A minibinder against a DUF3331 domain-containing protein

The site on this DUF3331 domain-containing protein from Burkholderiaceae posed a mixed chemical problem. It offered a β-strand with backbone groups available for hydrogen bonding, a nonpolar patch of aromatic and proline rings, and charges of both signs close together. A binder had to accommodate all of these on one surface. All structures and outcomes described here came from computation, and no statement about binding rests on an experiment.

Target sequence: MQTLAPAANGMRITILESSGDRLLVRWVESGKCHFGEQRWRLGIASRSGTCALSGQYIRRGQMVYRPAERPRPPNHTAMIAPEALAQRL

Starting binder, 69 residues: DRGLRFSYGWWEKDGRVVLTVSARPRGGRRIVTAVASIPLPARRSRAYYRRKRREFLRLRREARRRLAQ

Predicted starting complex, target first:
């Protein structure tokens, strides 16, 4: 299953796989970074922010997917709300 | 081949570009990631892109070897 978010500032995010507490995400920021397949895991938001896929507000303590790759990627603070996976673009 | 999936990543940091290649078996969960960095020039010339491609190829071979161990 693949979900493509609208581009914002040259950013493209695609959900390649979704399985329980895990996502496989393609994350491309034109000219800045590229992840062909990045593992994300379900966890608790350590701070407030916005969902990278939908733009919805995320409160500290809310369940979110976060990057879980090493070495620590530049998008390590990014979050995707589980609700955004149910919304098709 | 032996049913391997490769994925590629890169990002800029502190005047360099970090490059990654991850390898995993199809349907498997074990992942090996090989990492390198190269200088980020003021202008991204043809030589820069050629070096980047060459480094990705080297990292791909390294990741494959480590996964087979």
């Amino acid at each position: 299953m693949q979900t493509l978010a609208p581009a914002a500032n040259g950013m493209r995010i695609t959900i390649l796989e979704s399985s329980g507490d895990r996502l496989l995400v393609r994350w491309v920021e034109s000219g800045k970074c590229h992840f062909g397949e990045q593992r994300w895991r379900l966890g608790i938001a350590s701070r407030s922010g916005t969902c990278a896929l939908s733009g919805q507000y995320i409160r500290r303590g809310q369940m979110v997917y976060r990057p879980a790759e090493r070495p620590r990627p530049p998008n390590h603070t990014a979050m995707i709300a589980p609700e955004a996976l149910a919304q098709r673009l | 081949d032996r049913g391997l999936r490769f994925s590629y990543g890169w990002w800029e940091k502190d005047g360099r570009v970090v490059l990654t290649v991850s390898a995993r078996p199809r349907g498997g969960r074990r992942i090996v990631t090989a990492v390198a960095s190269i200088p980020l020039p003021a202008r991204r010339s043809r030589a820069y892109y050629r070096r980047k491609r060459r480094e990705f190829l080297r990292l791909r071979r390294e990741a494959r070897r480590r996964l087979a161990q």

In the starting model, the binder's first strand ran alongside the target, with binder Y8, W10 and E12 forming backbone hydrogen bonds to target G36, H34 and K32, respectively. Each new design was made from the best one so far, called the working design, and compared with it. Mutations always refer to the binder.

Design 1. T20Q lengthened a second-strand threonine that only grazed target P71. The mutation was predicted to destabilize the complex and was dropped. Glutamine made the same marginal contact, and binder R29 no longer sat near target R22. The contacts did not explain the loss, although threonine's branched side chain generally suits a strand better.

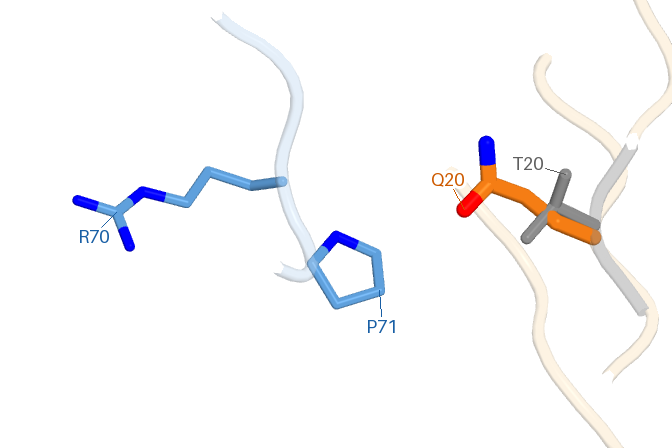
Binder T20Q is shown near target R70 and P71, with the old side chain in gray, the new one in orange and target residues in blue. Dashes in these pictures mark polar contacts in a single prediction; the text counts only contacts that most of the models share.

Design 2. I31V shortened a loop residue lying against target R39, while L57R put a charge on the helix at a position with no lasting target contact. Together they were predicted to stabilize the complex, and both entered the working design. Valine still lay against R39, and the new arginine made no persistent contact with the target. The contacts offered no reason for the gain, and this comparison could not assign it to either mutation.

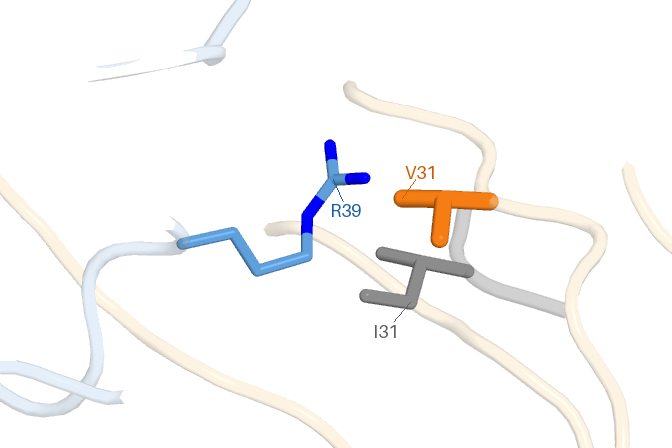
Binder I31V is shown with target R39.

Design 3. S7R replaced a first-strand serine resting against target E37, and V35R replaced a third-strand valine resting against target P71. The pair was predicted to destabilize the complex severely and was discarded. The binder could no longer be placed reliably, so there were no new contacts to interpret. Long, charged side chains may have crowded sites that had held small ones, but either mutation could have been responsible.

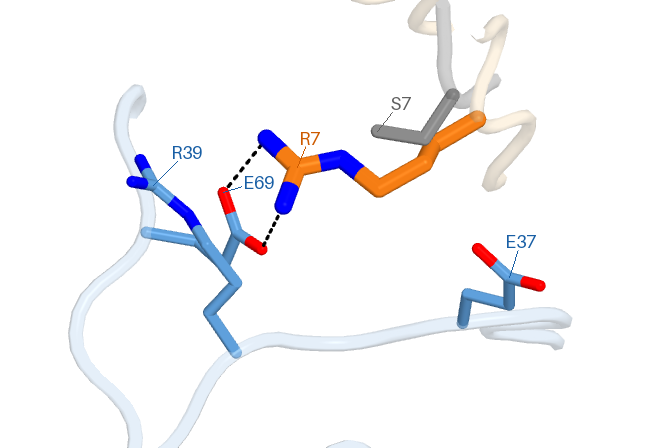
Binder S7R is shown with target E37, R39 and E69.

Design 4. W11I replaced the tryptophan that lay across target C33, F35, P71, P73 and P74, and E12S shortened the neighbor whose backbone bonded to target K32. A large destabilization was predicted, and neither mutation was kept. The model gave no dependable binding arrangement. Isoleucine probably could not cover the nonpolar patch as a flat ring did, though the serine's share in the loss was unknown.

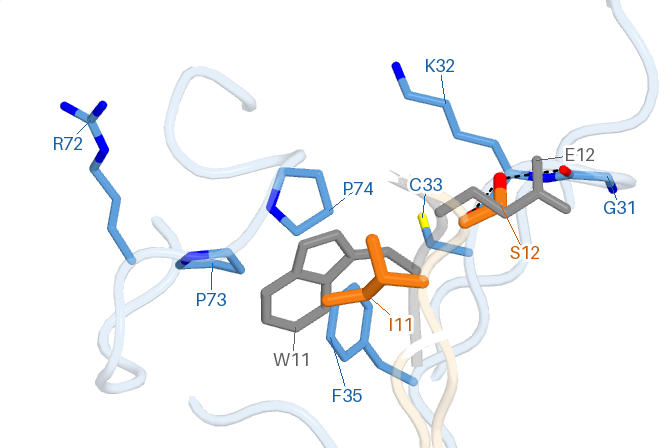
Binder W11I and E12S are shown with target G31, K32, C33, F35, R72, P73 and P74.

Design 5. R44Y put an aromatic ring in place of a loop arginine that brushed target G31. This was predicted to destabilize the complex, so the arginine stayed. Tyrosine touched G31 just as lightly, while elsewhere binder R24 gained a salt bridge to target E17. The contacts left the loss unexplained, and showed that an added salt bridge need not mean a better prediction.

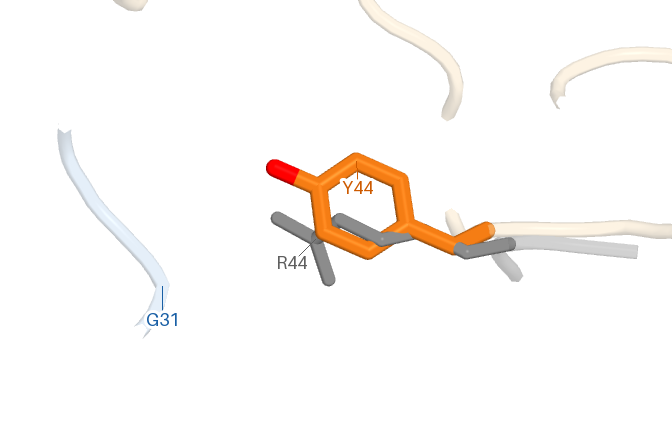
Binder R44Y is shown beside target G31.

Design 6. W10Y reduced the size of a ring that stretched along target G31, K32, C33 and H34. The prediction was a less stable complex, and tryptophan was retained. Tyrosine preserved the backbone hydrogen bond and the packing with H34 but lost the packing with G31, K32 and C33. Tryptophan's larger ring system was probably needed to cover that length of the target.

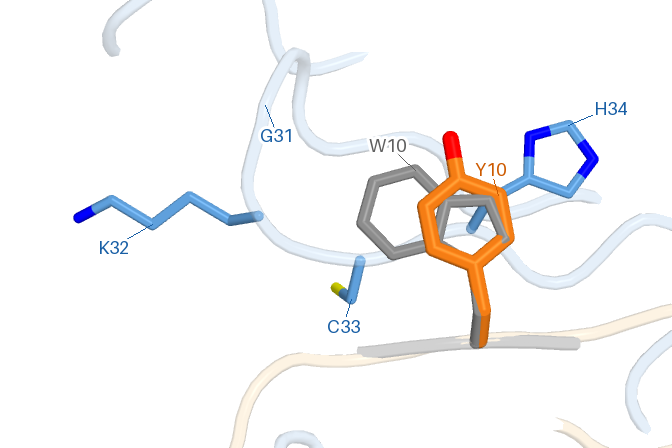
Binder W10Y is shown with target G31, K32, C33 and H34.

Design 7. G9A added a methyl group in the first strand, where glycine had made only glancing contact with target H34 and F35. It was predicted to stabilize the complex greatly and joined the working design. Alanine now rested against F35. The methyl probably filled a gap beside that ring, and replacing a flexible glycine may also have steadied the strand that paired with the target.

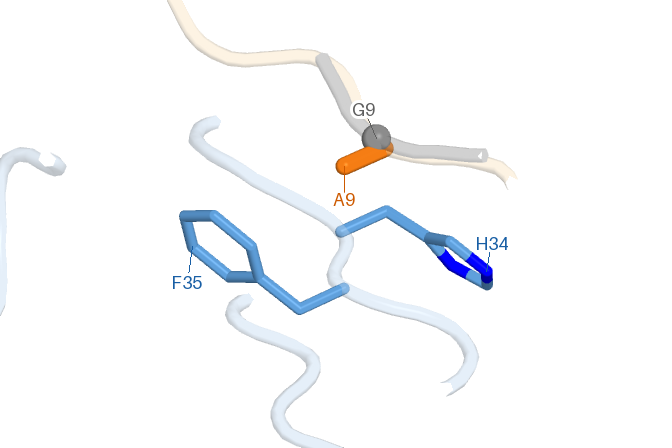
Binder G9A is shown with target H34 and F35.

Design 8. R5D reversed the charge of a first-strand arginine that formed salt bridges with target E17 and E37. The reversal was predicted to destabilize the complex and was not adopted. Aspartate had no sustained contact with the target. It was shorter than arginine and shared the charge of the glutamates, so the loss of the salt bridges was the likely cause.

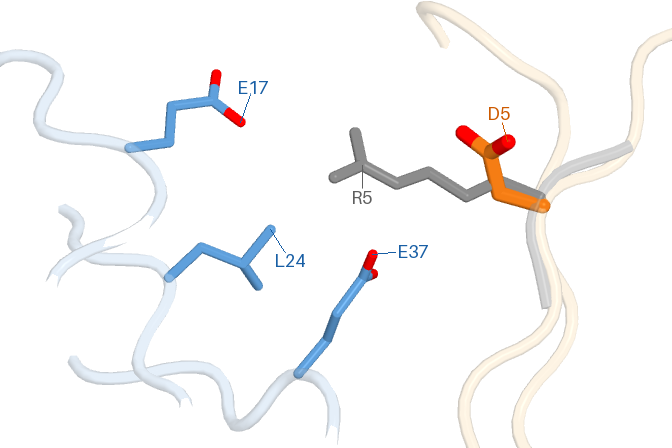
Binder R5D is shown with target E17, L24 and E37.

Design 9. S22L placed a larger, nonpolar side chain at a second-strand position that had no regular target contact. The complex was predicted to be destabilized, and the working design stood. Leucine only skimmed target R39 and E69. Binder S7 gained a hydrogen bond to target E37, but binder V31 lost its packing against R39. Leucine may have been a poor match for these charged neighbors and disturbed them without packing well itself.

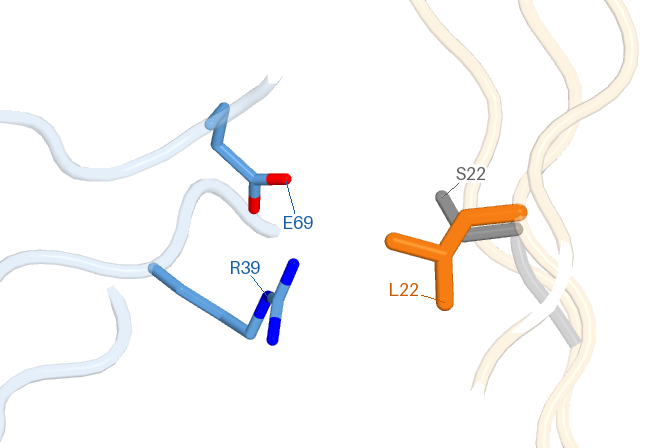
Binder S22L is shown with target R39 and E69.

Design 10. S22N gave the same serine, still without a target partner, an amide side chain. Predicted stability was essentially unchanged, so serine remained. Asparagine formed a hydrogen bond to target E69. A polar group seemed better tolerated here than leucine, but the new bond may only have replaced bonds that both partners could make with water.

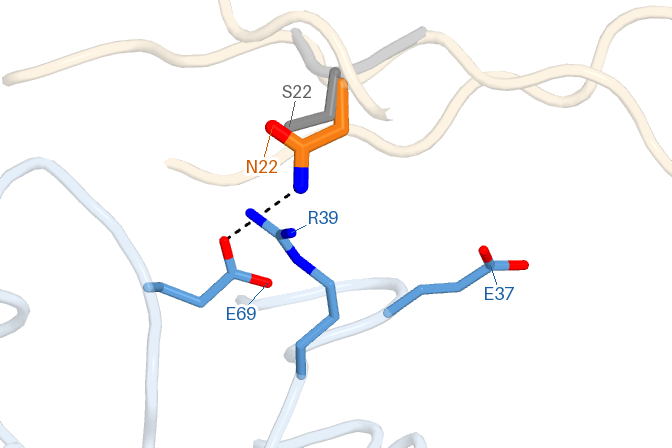
Binder S22N is shown with target E37, R39 and E69.

Design 11. E12V exchanged a glutamate, which engaged target K32 through a backbone hydrogen bond, for a branched nonpolar residue. The mutation was predicted to stabilize the complex and was carried forward. Valine kept the hydrogen bond and added packing against K32. Glutamate had formed no salt bridge with that lysine, so little was given up. Valine likely gained by meeting the lysine's hydrocarbon stem and by favoring a strand conformation.

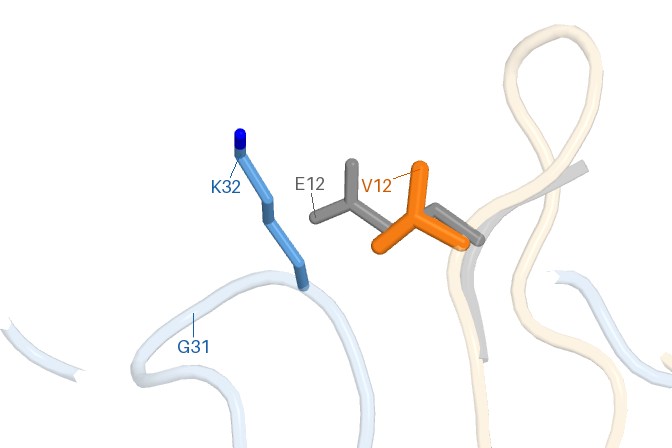
Binder E12V is shown with target G31 and K32.

Design 12. Y8Q removed the ring from a residue whose backbone bonded to target G36. The predicted stability barely moved, and tyrosine was left in place. Glutamine made the same backbone bond. Because neither side chain engaged the target, this position appeared to contribute mainly through its main chain.

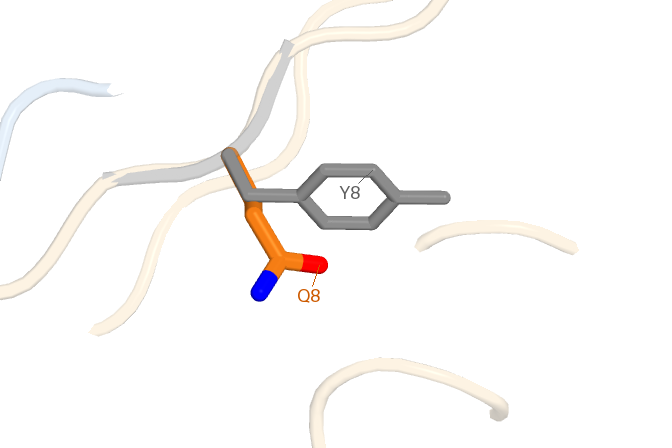
Binder Y8Q is shown with no target residue close enough to be drawn.

Design 13. W11F put a smaller aromatic ring on the patch formed by target C33, F35, P71, P73 and P74. It was predicted to leave the complex about as stable, and the working design kept tryptophan. Phenylalanine lost P73 but held the rest. A flat, nonpolar ring was apparently enough, even without covering the entire patch.

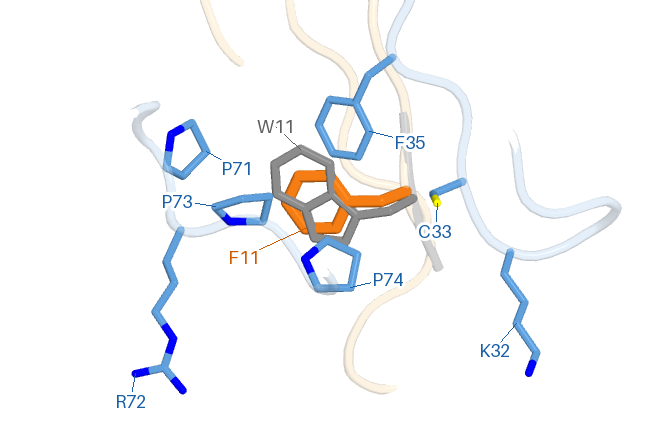
Binder W11F is shown with target K32, C33, F35, P71, R72, P73 and P74.

Design 14. W11Y placed a hydroxyl-bearing ring on that same patch, and V21L altered a second-strand residue with no steady link to the target. The combination was predicted to destabilize the complex and was set aside. Tyrosine retained C33, F35 and P74 but lost both P71 and P73, while leucine stayed out of contact. Since phenylalanine had been tolerated, the hydroxyl may have fitted poorly among the prolines, but an effect of V21L on the binder's fold could not be excluded.

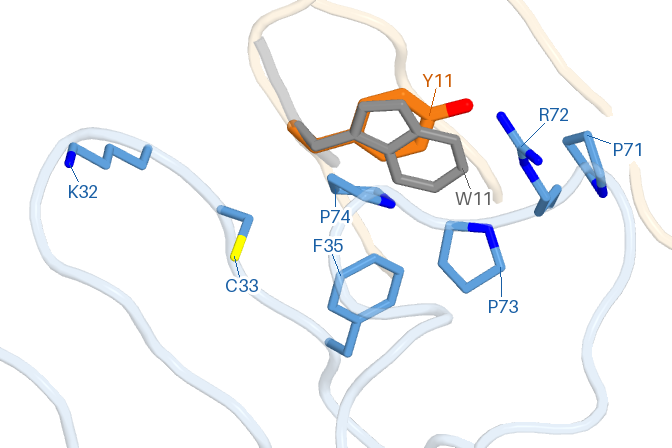
Binder W11Y is shown with target K32, C33, F35, P71, R72, P73 and P74.

Design 15. V31I restored the original isoleucine where valine lay against target R39. No appreciable change in stability was predicted, so valine stayed. Isoleucine made the same contact. Either branched side chain seemed to serve, which hinted that L57R had supplied the gain in design 2, although the binder had changed elsewhere since then.

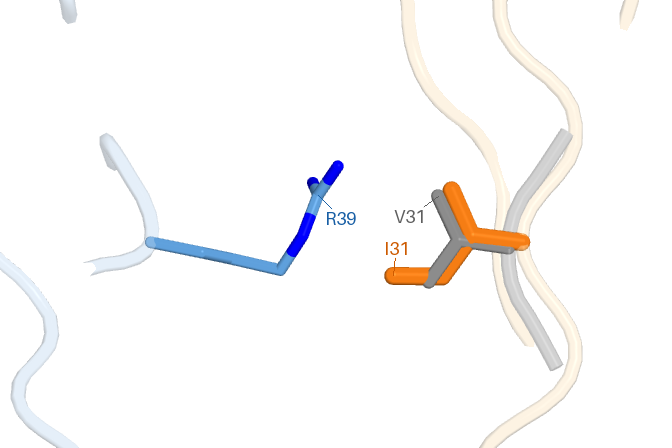
Binder V31I is shown with target R39.

Design 16. R24K replaced a second-strand arginine that sat close to the like-charged target R39. The predicted effect on the complex was roughly neutral, and the mutation was not taken up. Lysine had no lasting target contact, and binder R29 was no longer close to target R22. Separating these positive charges brought no evident benefit, perhaps because water already screened them.

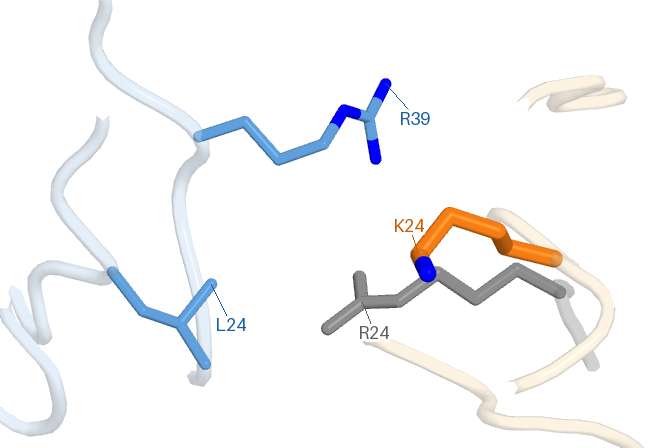
Binder R24K is shown with target L24 and R39.

Design 17. A9K lengthened and charged the alanine resting against target F35, while R29G removed a loop arginine near target R22 and R41. This pair was predicted to destabilize the complex sharply and was rejected. Lysine kept contact with F35, hydrogen-bonded to the backbone of target E37 and formed a salt bridge with target E69, while glycine made no stable contact. However, binder R5 lost its salt bridge to target E17, and binder W11 lost target P71 and P73. The long lysine may have shifted the strand, or glycine may have loosened the loop; the two effects were not separated.

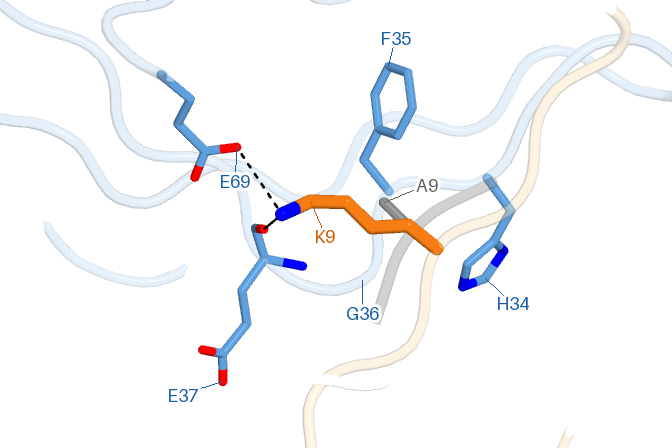
Binder A9K is shown with target H34, F35, G36, E37 and E69.

The best design overall was design 11, carrying G9A, E12V, I31V and L57R. It was predicted to form a far more stable complex than the starting binder, and its interface was modelled with confidence.

Final sequence: DRGLRFSYAWWVKDGRVVLTVSARPRGGRRVVTAVASIPLPARRSRAYYRRKRREFRRLRREARRRLAQ

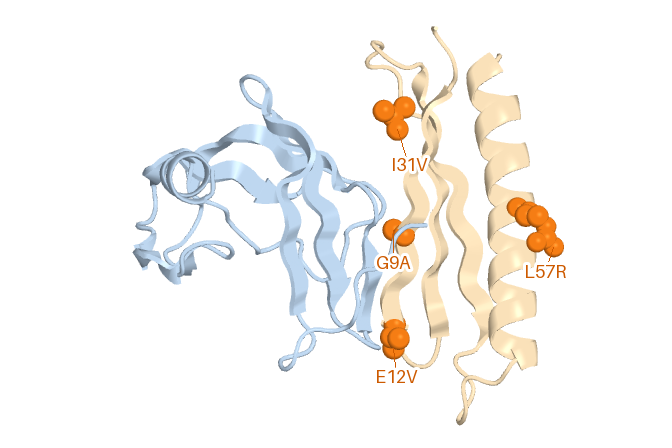
The whole final complex is shown with the target in pale blue, the binder in pale orange and the side chains that differ from the start as orange spheres.

For this target, the predictions favored a binder strand paired through the backbone at positions 8, 10 and 12 with target G36, H34 and K32. Along that strand they favored arginine at 5 for target E17 and E37, a small nonpolar alanine at 9 against F35, tryptophan at 10 along G31 to H34, tryptophan or phenylalanine at 11 on the proline-rich patch, and valine at 12 against K32. Position 8 accepted tyrosine or glutamine. Around the strand, the favored design had binder T20 and V35 against target P71, a small polar residue at 22, valine or isoleucine at 31 against target R39, and R44 hydrogen-bonded to the backbone of target G31. It also had arginine at 57, whose role remained unexplained.

The predictions argued against glycine at 9, aspartate at 5, tyrosine at 10 or 44, glutamine at 20 and leucine at 22. Arginines at 7 and 35, isoleucine or tyrosine at 11, and lysine at 9 warranted caution, though each was tested only alongside another mutation. In general, the predictions favored close nonpolar packing along the paired strand over additional polar contacts at its margins.